# Changes to a minibinder for 8-oxo-dGTP diphosphatase

The target was 8-oxo-dGTP diphosphatase from Ilyobacter.

Target sequence: MIEVTAGIIFKNDKILIAKRPYDKKFGGKWELPGGKLEVGESIEECMKRELKEELNISIRGHEYYISSDHEYDTFKVRIHSFLIRDYIGEVLLIEHEDIHWINPEDYQNYDILAADLPFIKKIIRGEYE

Starting binder sequence: RPLTPRERLAARLREVRKEVVRAYQAAPSPELRREIAEINRRFAEGDQEAPERAYRELLAKVQ

Computed backbone of the complex, before any changes:
């Protein structure tokens, strides 16, 4: 089981999606930004580290959202998601091929990773706490 | 699958961009931020060779 984090970063009613590097697994698909948990790291530490590294933002306010398990052919991932409405810094393109702020209801206009769809669909239904 | 020429260029650009952003994070400036944004915009618009050259020149200036 590989543990990863995903940030659901809001700018008003829009969320940030990012296009995966073409030379990596699932390259060219869009995702909620985040990454793999490192040894000894909490999921909150992982989320903050990855978003600083990938997007140049420092998280000031977040809420744990939900975790979801996704099965690939040869491995499983557990994805811990966070709702993020308050951060410092300007979002920069660093690790990704592109970034977009989208209305969550427009998610079908993008080839989004299957593992991230449950979070986006739950947001659309207004299911957050 | 094999990467297209544009996808290979994107990978090279990404590596140089990471070094430029690292330098920006160590010494932020509005001017550098604007130059980074402009280069990214040009690549997104389909410019192929100029963005990589621009990032390498910018990196040389900030090192």

All structures and binding outcomes are computer predictions, scored from a modelled interface rather than measured.

## Glu7→Ile

Changing Glu7→Ile in the binder's first helix was predicted to weaken binding greatly. Glu7 had rested against target Tyr22, whereas the mutant could not be placed reliably on the target. A branched, nonpolar side chain may fit this partly charged loop poorly. The starting design remained the parent sequence.

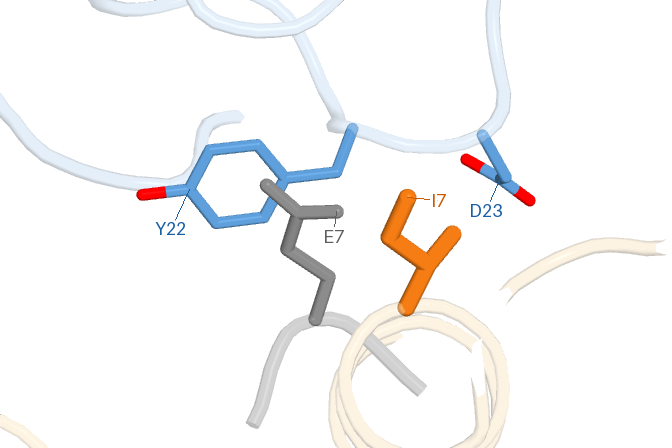
Glu7→Ile near target Tyr22 and Asp23, with the old side chain gray, the new one orange and target residues blue. In every panel, a dashed line is a polar contact in that particular model; the text follows the consensus of the predictions, so the two can differ.

## Leu3→Tyr, Glu7→Ser and Asn40→Gly

This mutant was far inferior by the score and was discarded. Binder Leu3, in the N-terminal loop, had touched target Tyr22 and Asp23, Glu7 had touched Tyr22, and Asn40 in helix 2 had met target Leu93. No dependable binding arrangement emerged, and the loss could not be assigned to any single change.

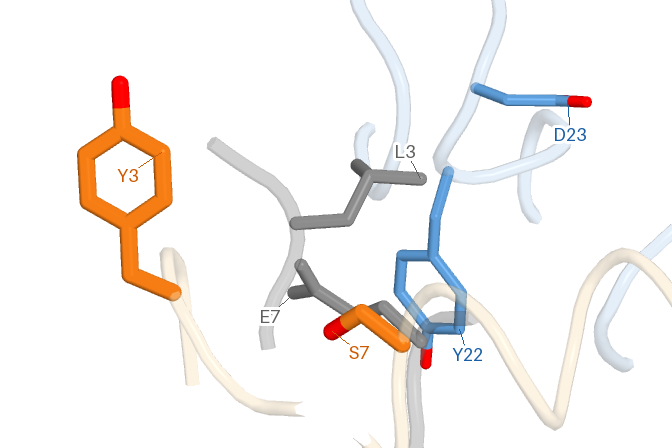
Leu3→Tyr and Glu7→Ser near target Tyr22 and Asp23, with the mutant overlaid on the earlier design's pose.

## Arg14→Gly

With Arg14→Gly in helix 1, the binder was predicted to bind much worse. The arginine had formed salt bridges with target Asp23 and Glu97 and lain against Pro21 and Glu95. Glycine offers no charge to this acidic patch and tends to destabilize helices, either of which could explain why the mutant's position became uncertain. Arg14 was retained.

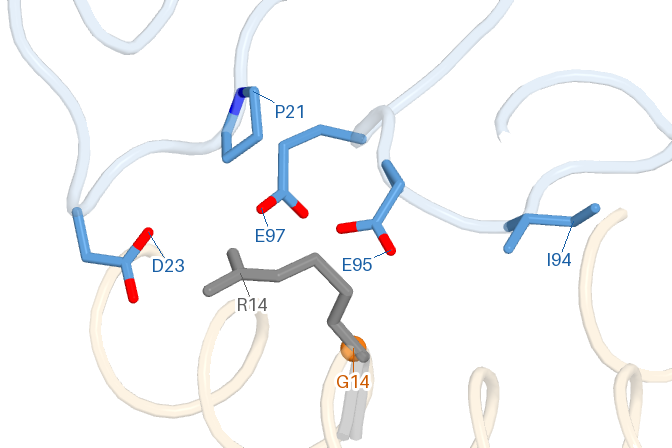
Arg14→Gly among target Pro21, Asp23, Ile94, Glu95 and Glu97.

## Val21→His

A large loss of binding was predicted for Val21→His, also in helix 1. Valine had made a hydrophobic contact with target Ile94, and the mutant lacked a credible docked structure. The larger, more polar imidazole probably suited that nonpolar surface poorly, and the change was dropped.

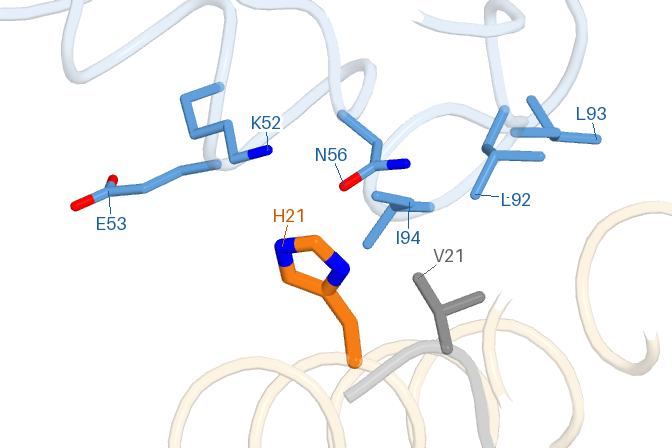
Val21→His near target Asn56, Leu92, Leu93 and Ile94.

## Lys18→His

The Lys18→His mutant was inferior by the score. From helix 1, lysine had lain along target Ile94 and Glu95 and formed a salt bridge with the latter. With histidine, the model could not settle on a binding mode, perhaps because this shorter, mostly neutral residue could not replace the charge pairing. The parent sequence stood.

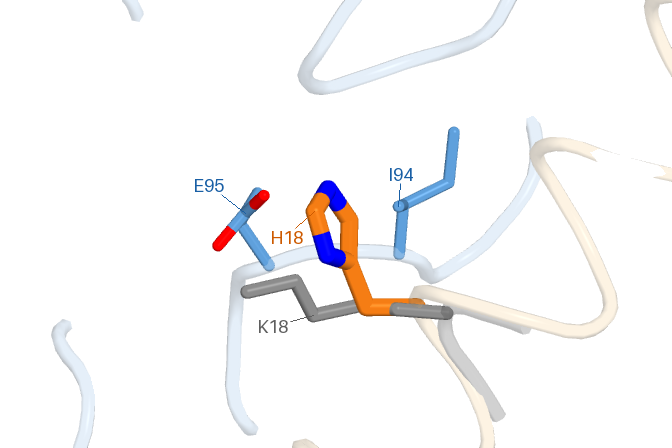
Lys18→His beside target Ile94 and Glu95.

## Ala37→Tyr

Ala37→Tyr, in helix 2, was predicted to strengthen binding. Alanine had made no lasting contact, whereas the tyrosine ring reached target Leu92. Covering more of this hydrophobic side chain was the likely benefit. The mutant became the parent sequence.

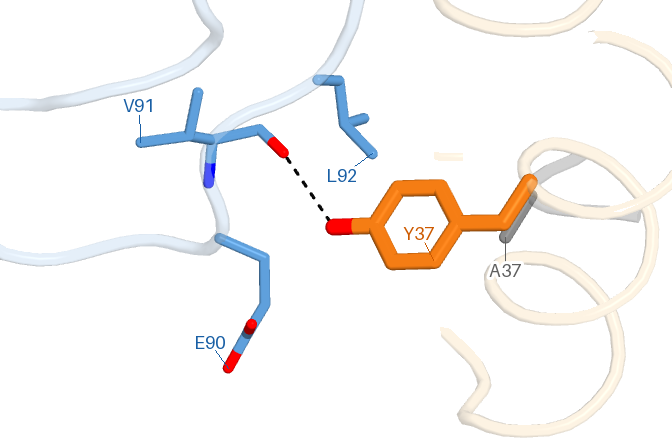
Ala37→Tyr near target Glu90, Val91 and Leu92.

## Arg33→Leu, Phe43→Tyr and Glu45→Gly

Together, these changes gave a mutant that was superior by the score, and all were carried forward. In helix 2, Leu33 lay against target Glu90 as arginine had. Binder positions 43, in the same helix, and 45, in the following loop, had no persistent target contact before or after.

Elsewhere, binder Arg6 gained packing and a hydrogen bond with target Tyr22, and Glu7 reached target Asp23. Binder Leu3 left both of those residues, and Arg14 lost touch with target Pro21. This shift may have helped, but no single change could be credited.

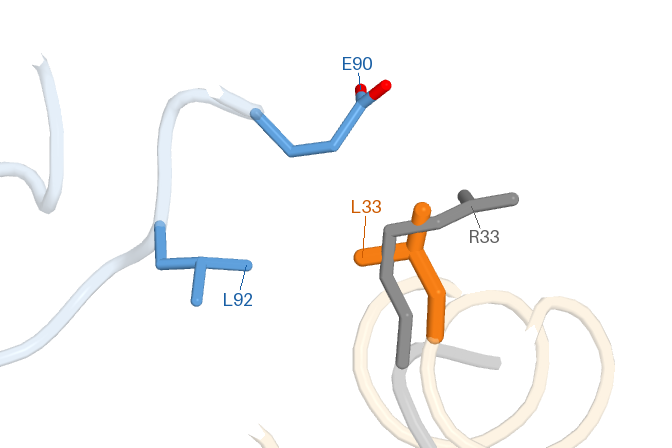
Arg33→Leu near target Glu90 and Leu92.

## Ala44→Ile

The mutant carrying Ala44→Ile, in the loop after helix 2, was predicted to bind worse and was set aside. Isoleucine touched target Leu93 and Asp98, where alanine had made no regular contact. Placing a nonpolar group beside a carboxylate may have cost more than the added packing returned.

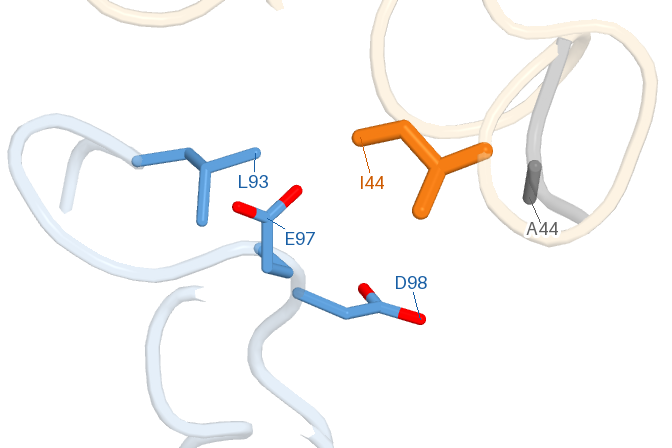
Ala44→Ile near target Leu93, Glu97 and Asp98.

## Glu7→Asn, Lys18→Leu and Val21→Pro

These helix 1 changes were predicted to weaken binding severely and were not kept. In the parent sequence, Glu7 met target Tyr22 and Asp23, Lys18 met Ile94 and paired with Glu95, and Val21 covered Leu92 and Ile94. The mutant had no trustworthy placement. Leucine cannot form a salt bridge and proline disrupts helices, but the individual effects were not separable.

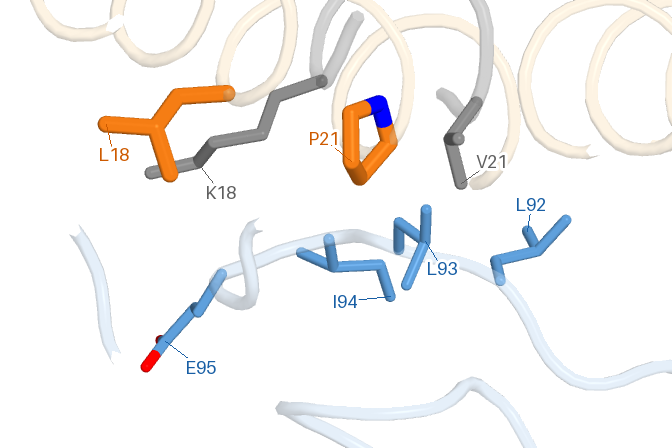
Val21→Pro and Lys18→Leu near target Leu92, Leu93, Ile94 and Glu95.

## Ala10→Ser

Binding was predicted to strengthen with Ala10→Ser in helix 1. Serine preserved alanine's contact with target Tyr22 and added a hydrogen bond to target Glu97, although binder Arg6 lost its hydrogen bond to Tyr22. A small hydroxyl-bearing residue apparently satisfied the carboxylate without crowding the ring. This mutant became the parent sequence.

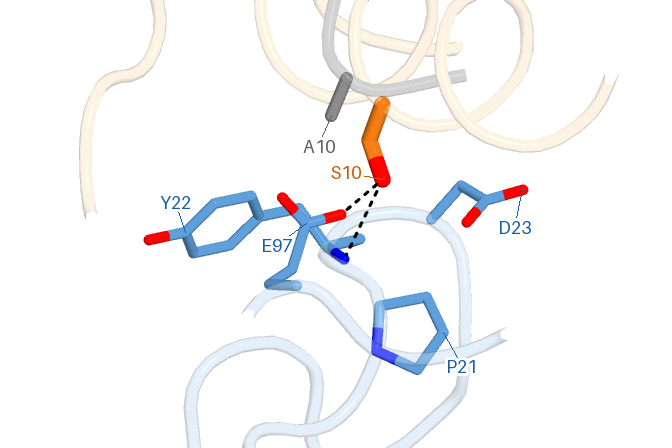
Ala10→Ser among target Pro21, Tyr22, Asp23 and Glu97.

## Gln48→Phe

Gln48→Phe, in helix 3, left predicted binding about the same. Phenylalanine reached target Tyr22, while glutamine had not consistently touched the target. The extra aromatic contact brought no evident benefit, and Gln48 was kept.

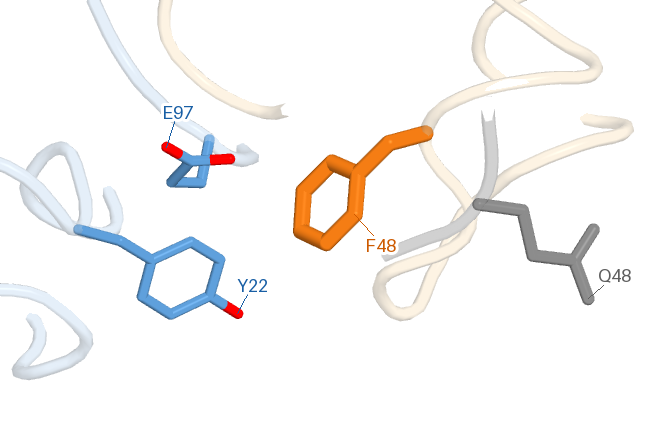
Gln48→Phe near target Tyr22 and Glu97.

## Gln25→His

By the score, Gln25→His in helix 1 was inferior to the parent sequence. Histidine maintained the hydrogen bond to target Asn56, and binder Tyr37 gained contact with target Glu90. However, binder Arg17 lost its hydrogen bond to the target's Leu93 backbone, Lys18 its packing against Glu95, and Val21 its contact with Leu92. The stiffer ring may have shifted the helix along this target loop. The change was rejected.

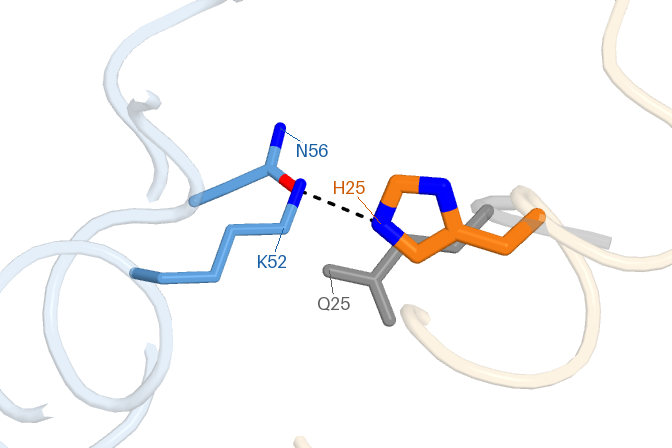
Gln25→His near target Lys52 and Asn56.

## Ser29→Thr

The Ser29→Thr mutant was predicted to bind about as well as the parent sequence. In the loop between helices 1 and 2, neither residue engaged the target, so the added methyl group probably mattered little. Serine stayed.

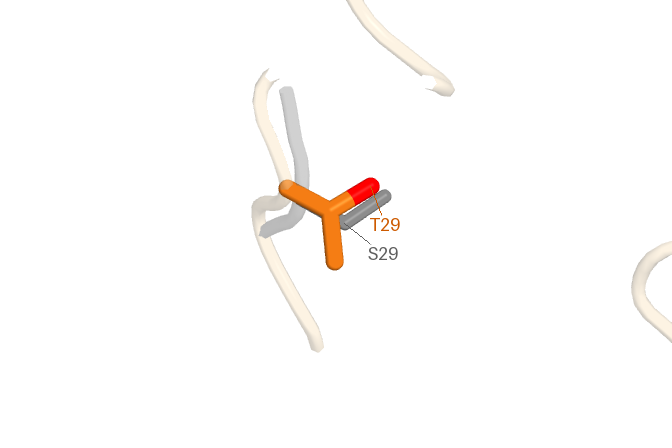
Ser29→Thr, with no target residue near enough to be shown.

## Arg34→Ala

The score scarcely distinguished Arg34→Ala from the parent sequence. Neither side chain at this helix 2 position made sustained contact with the target, suggesting that the charge was dispensable. The change was not adopted.

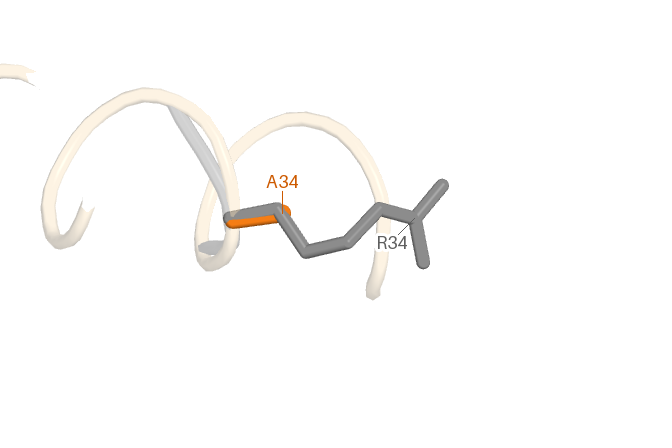
Arg34→Ala, with no target residue in close range.

## Pro51→Ala

With Pro51→Ala in helix 3, the mutant was predicted to bind better, and it became the parent sequence. Neither residue had a stable target contact, but nearby binder Gln48 now rested on target Tyr22 and hydrogen-bonded to Glu97. The benefit was probably indirect: alanine restores a backbone NH and favors helix formation, which may have repositioned Gln48.

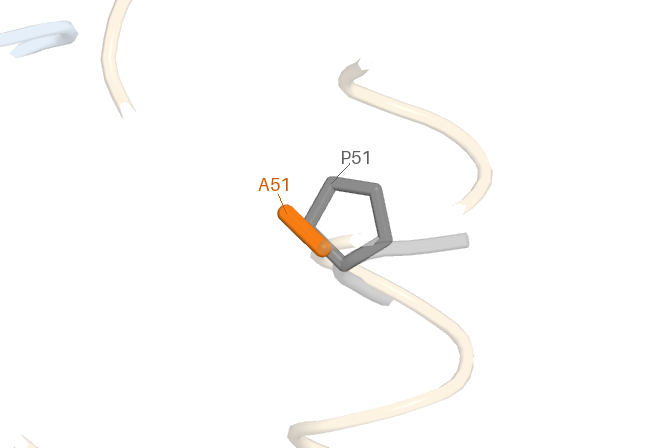
Pro51→Ala, too far from the target for any of its residues to appear.

## Tyr37→Phe

Predicted binding was essentially unchanged by Tyr37→Phe. In the parent sequence, this helix 2 tyrosine had by now acquired a hydrogen bond to target Glu90. Phenylalanine lost that bond but still covered target Leu92, suggesting that the ring, more than the hydroxyl, accounted for the earlier gain over alanine. Tyrosine was retained.

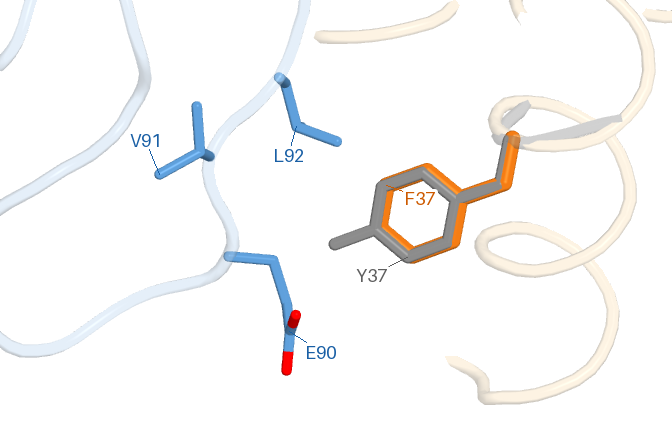
Tyr37→Phe near target Glu90, Val91 and Leu92.

## Arg14→Tyr, Arg17→Gln and Gln48→Lys

This combination was predicted to bind far worse and was discarded. Binder Arg14 had paired with target Asp23 and touched Glu95, despite lying near the like charge of Lys24. Arg17, also in helix 1, had rested on target Leu93 and hydrogen-bonded to the backbone of Leu93, Ile94 and His96. Gln48 had linked target Tyr22 and Glu97. The mutant yielded no reliable complex. Losing the arginines was a plausible cause, consistent with Arg14→Gly, although the changes were not separated.

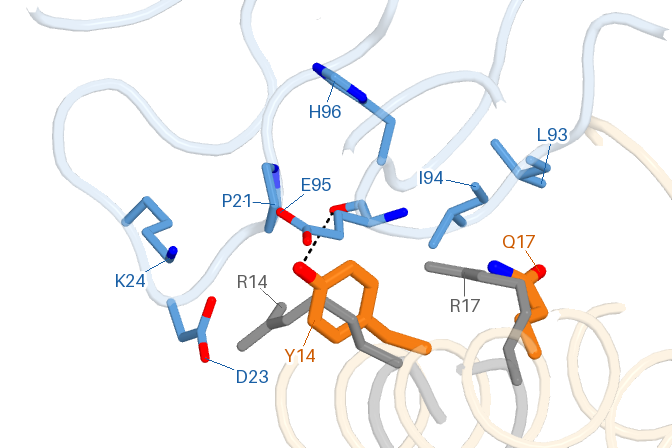
Arg14→Tyr and Arg17→Gln near target Asp23, Lys24, Leu93, Ile94, Glu95 and His96.

## Final design

The best design was the Pro51→Ala mutant, which also carried Ala10→Ser, Arg33→Leu, Ala37→Tyr, Phe43→Tyr and Glu45→Gly. It was predicted to bind far better than the starting design, with a confidently modelled interface.

Final binder sequence: RPLTPRERLSARLREVRKEVVRAYQAAPSPELLREIYEINRRYAGGDQEAAERAYRELLAKVQ

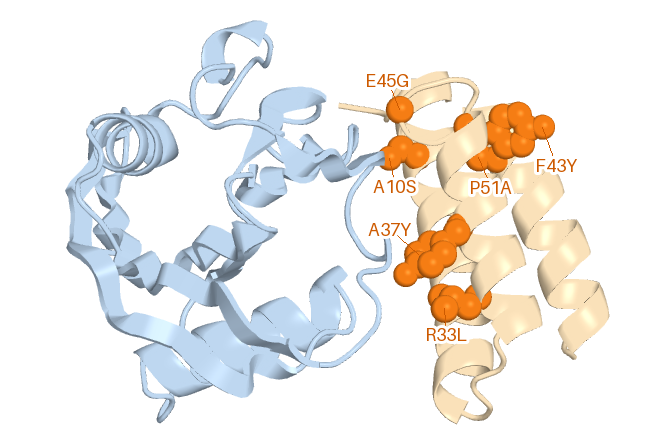
The final complex, with the target pale blue, the binder pale orange and side chains that differ from the start as orange spheres.

## What the predictions favored

The modelled interface centred on two target loops, Pro21–Lys24 and Glu90–His96, together with the adjoining Glu97. Binder helix 1 carried most of it. The predictions favored long, positively charged side chains facing the acidic residues, with Arg14 at target Asp23 and Lys18 at Glu95. Binder Arg17 held the loop backbone, although it was never changed alone.

Around target Leu92 and Ile94, they favored nonpolar packing from a compact Val21 and an aromatic ring at binder position 37, supported by Tyr24. Near target Tyr22 and Glu97, they favored a small hydrogen-bonding serine at binder position 10, retention of Glu7, and alanine over proline at 51, which accompanied new contacts from Gln48. Opposite target Asn56, the binder's flexible Gln25 was preferred to histidine.

The predictions argued against removing the positive charges at binder positions 14 and 18, placing histidine at 21, or introducing isoleucine at 7 or 44, close to target carboxylates. Added contact alone was not enough: phenylalanine at 48 reached the target without a predicted gain, and isoleucine at 44 reached it with a predicted loss.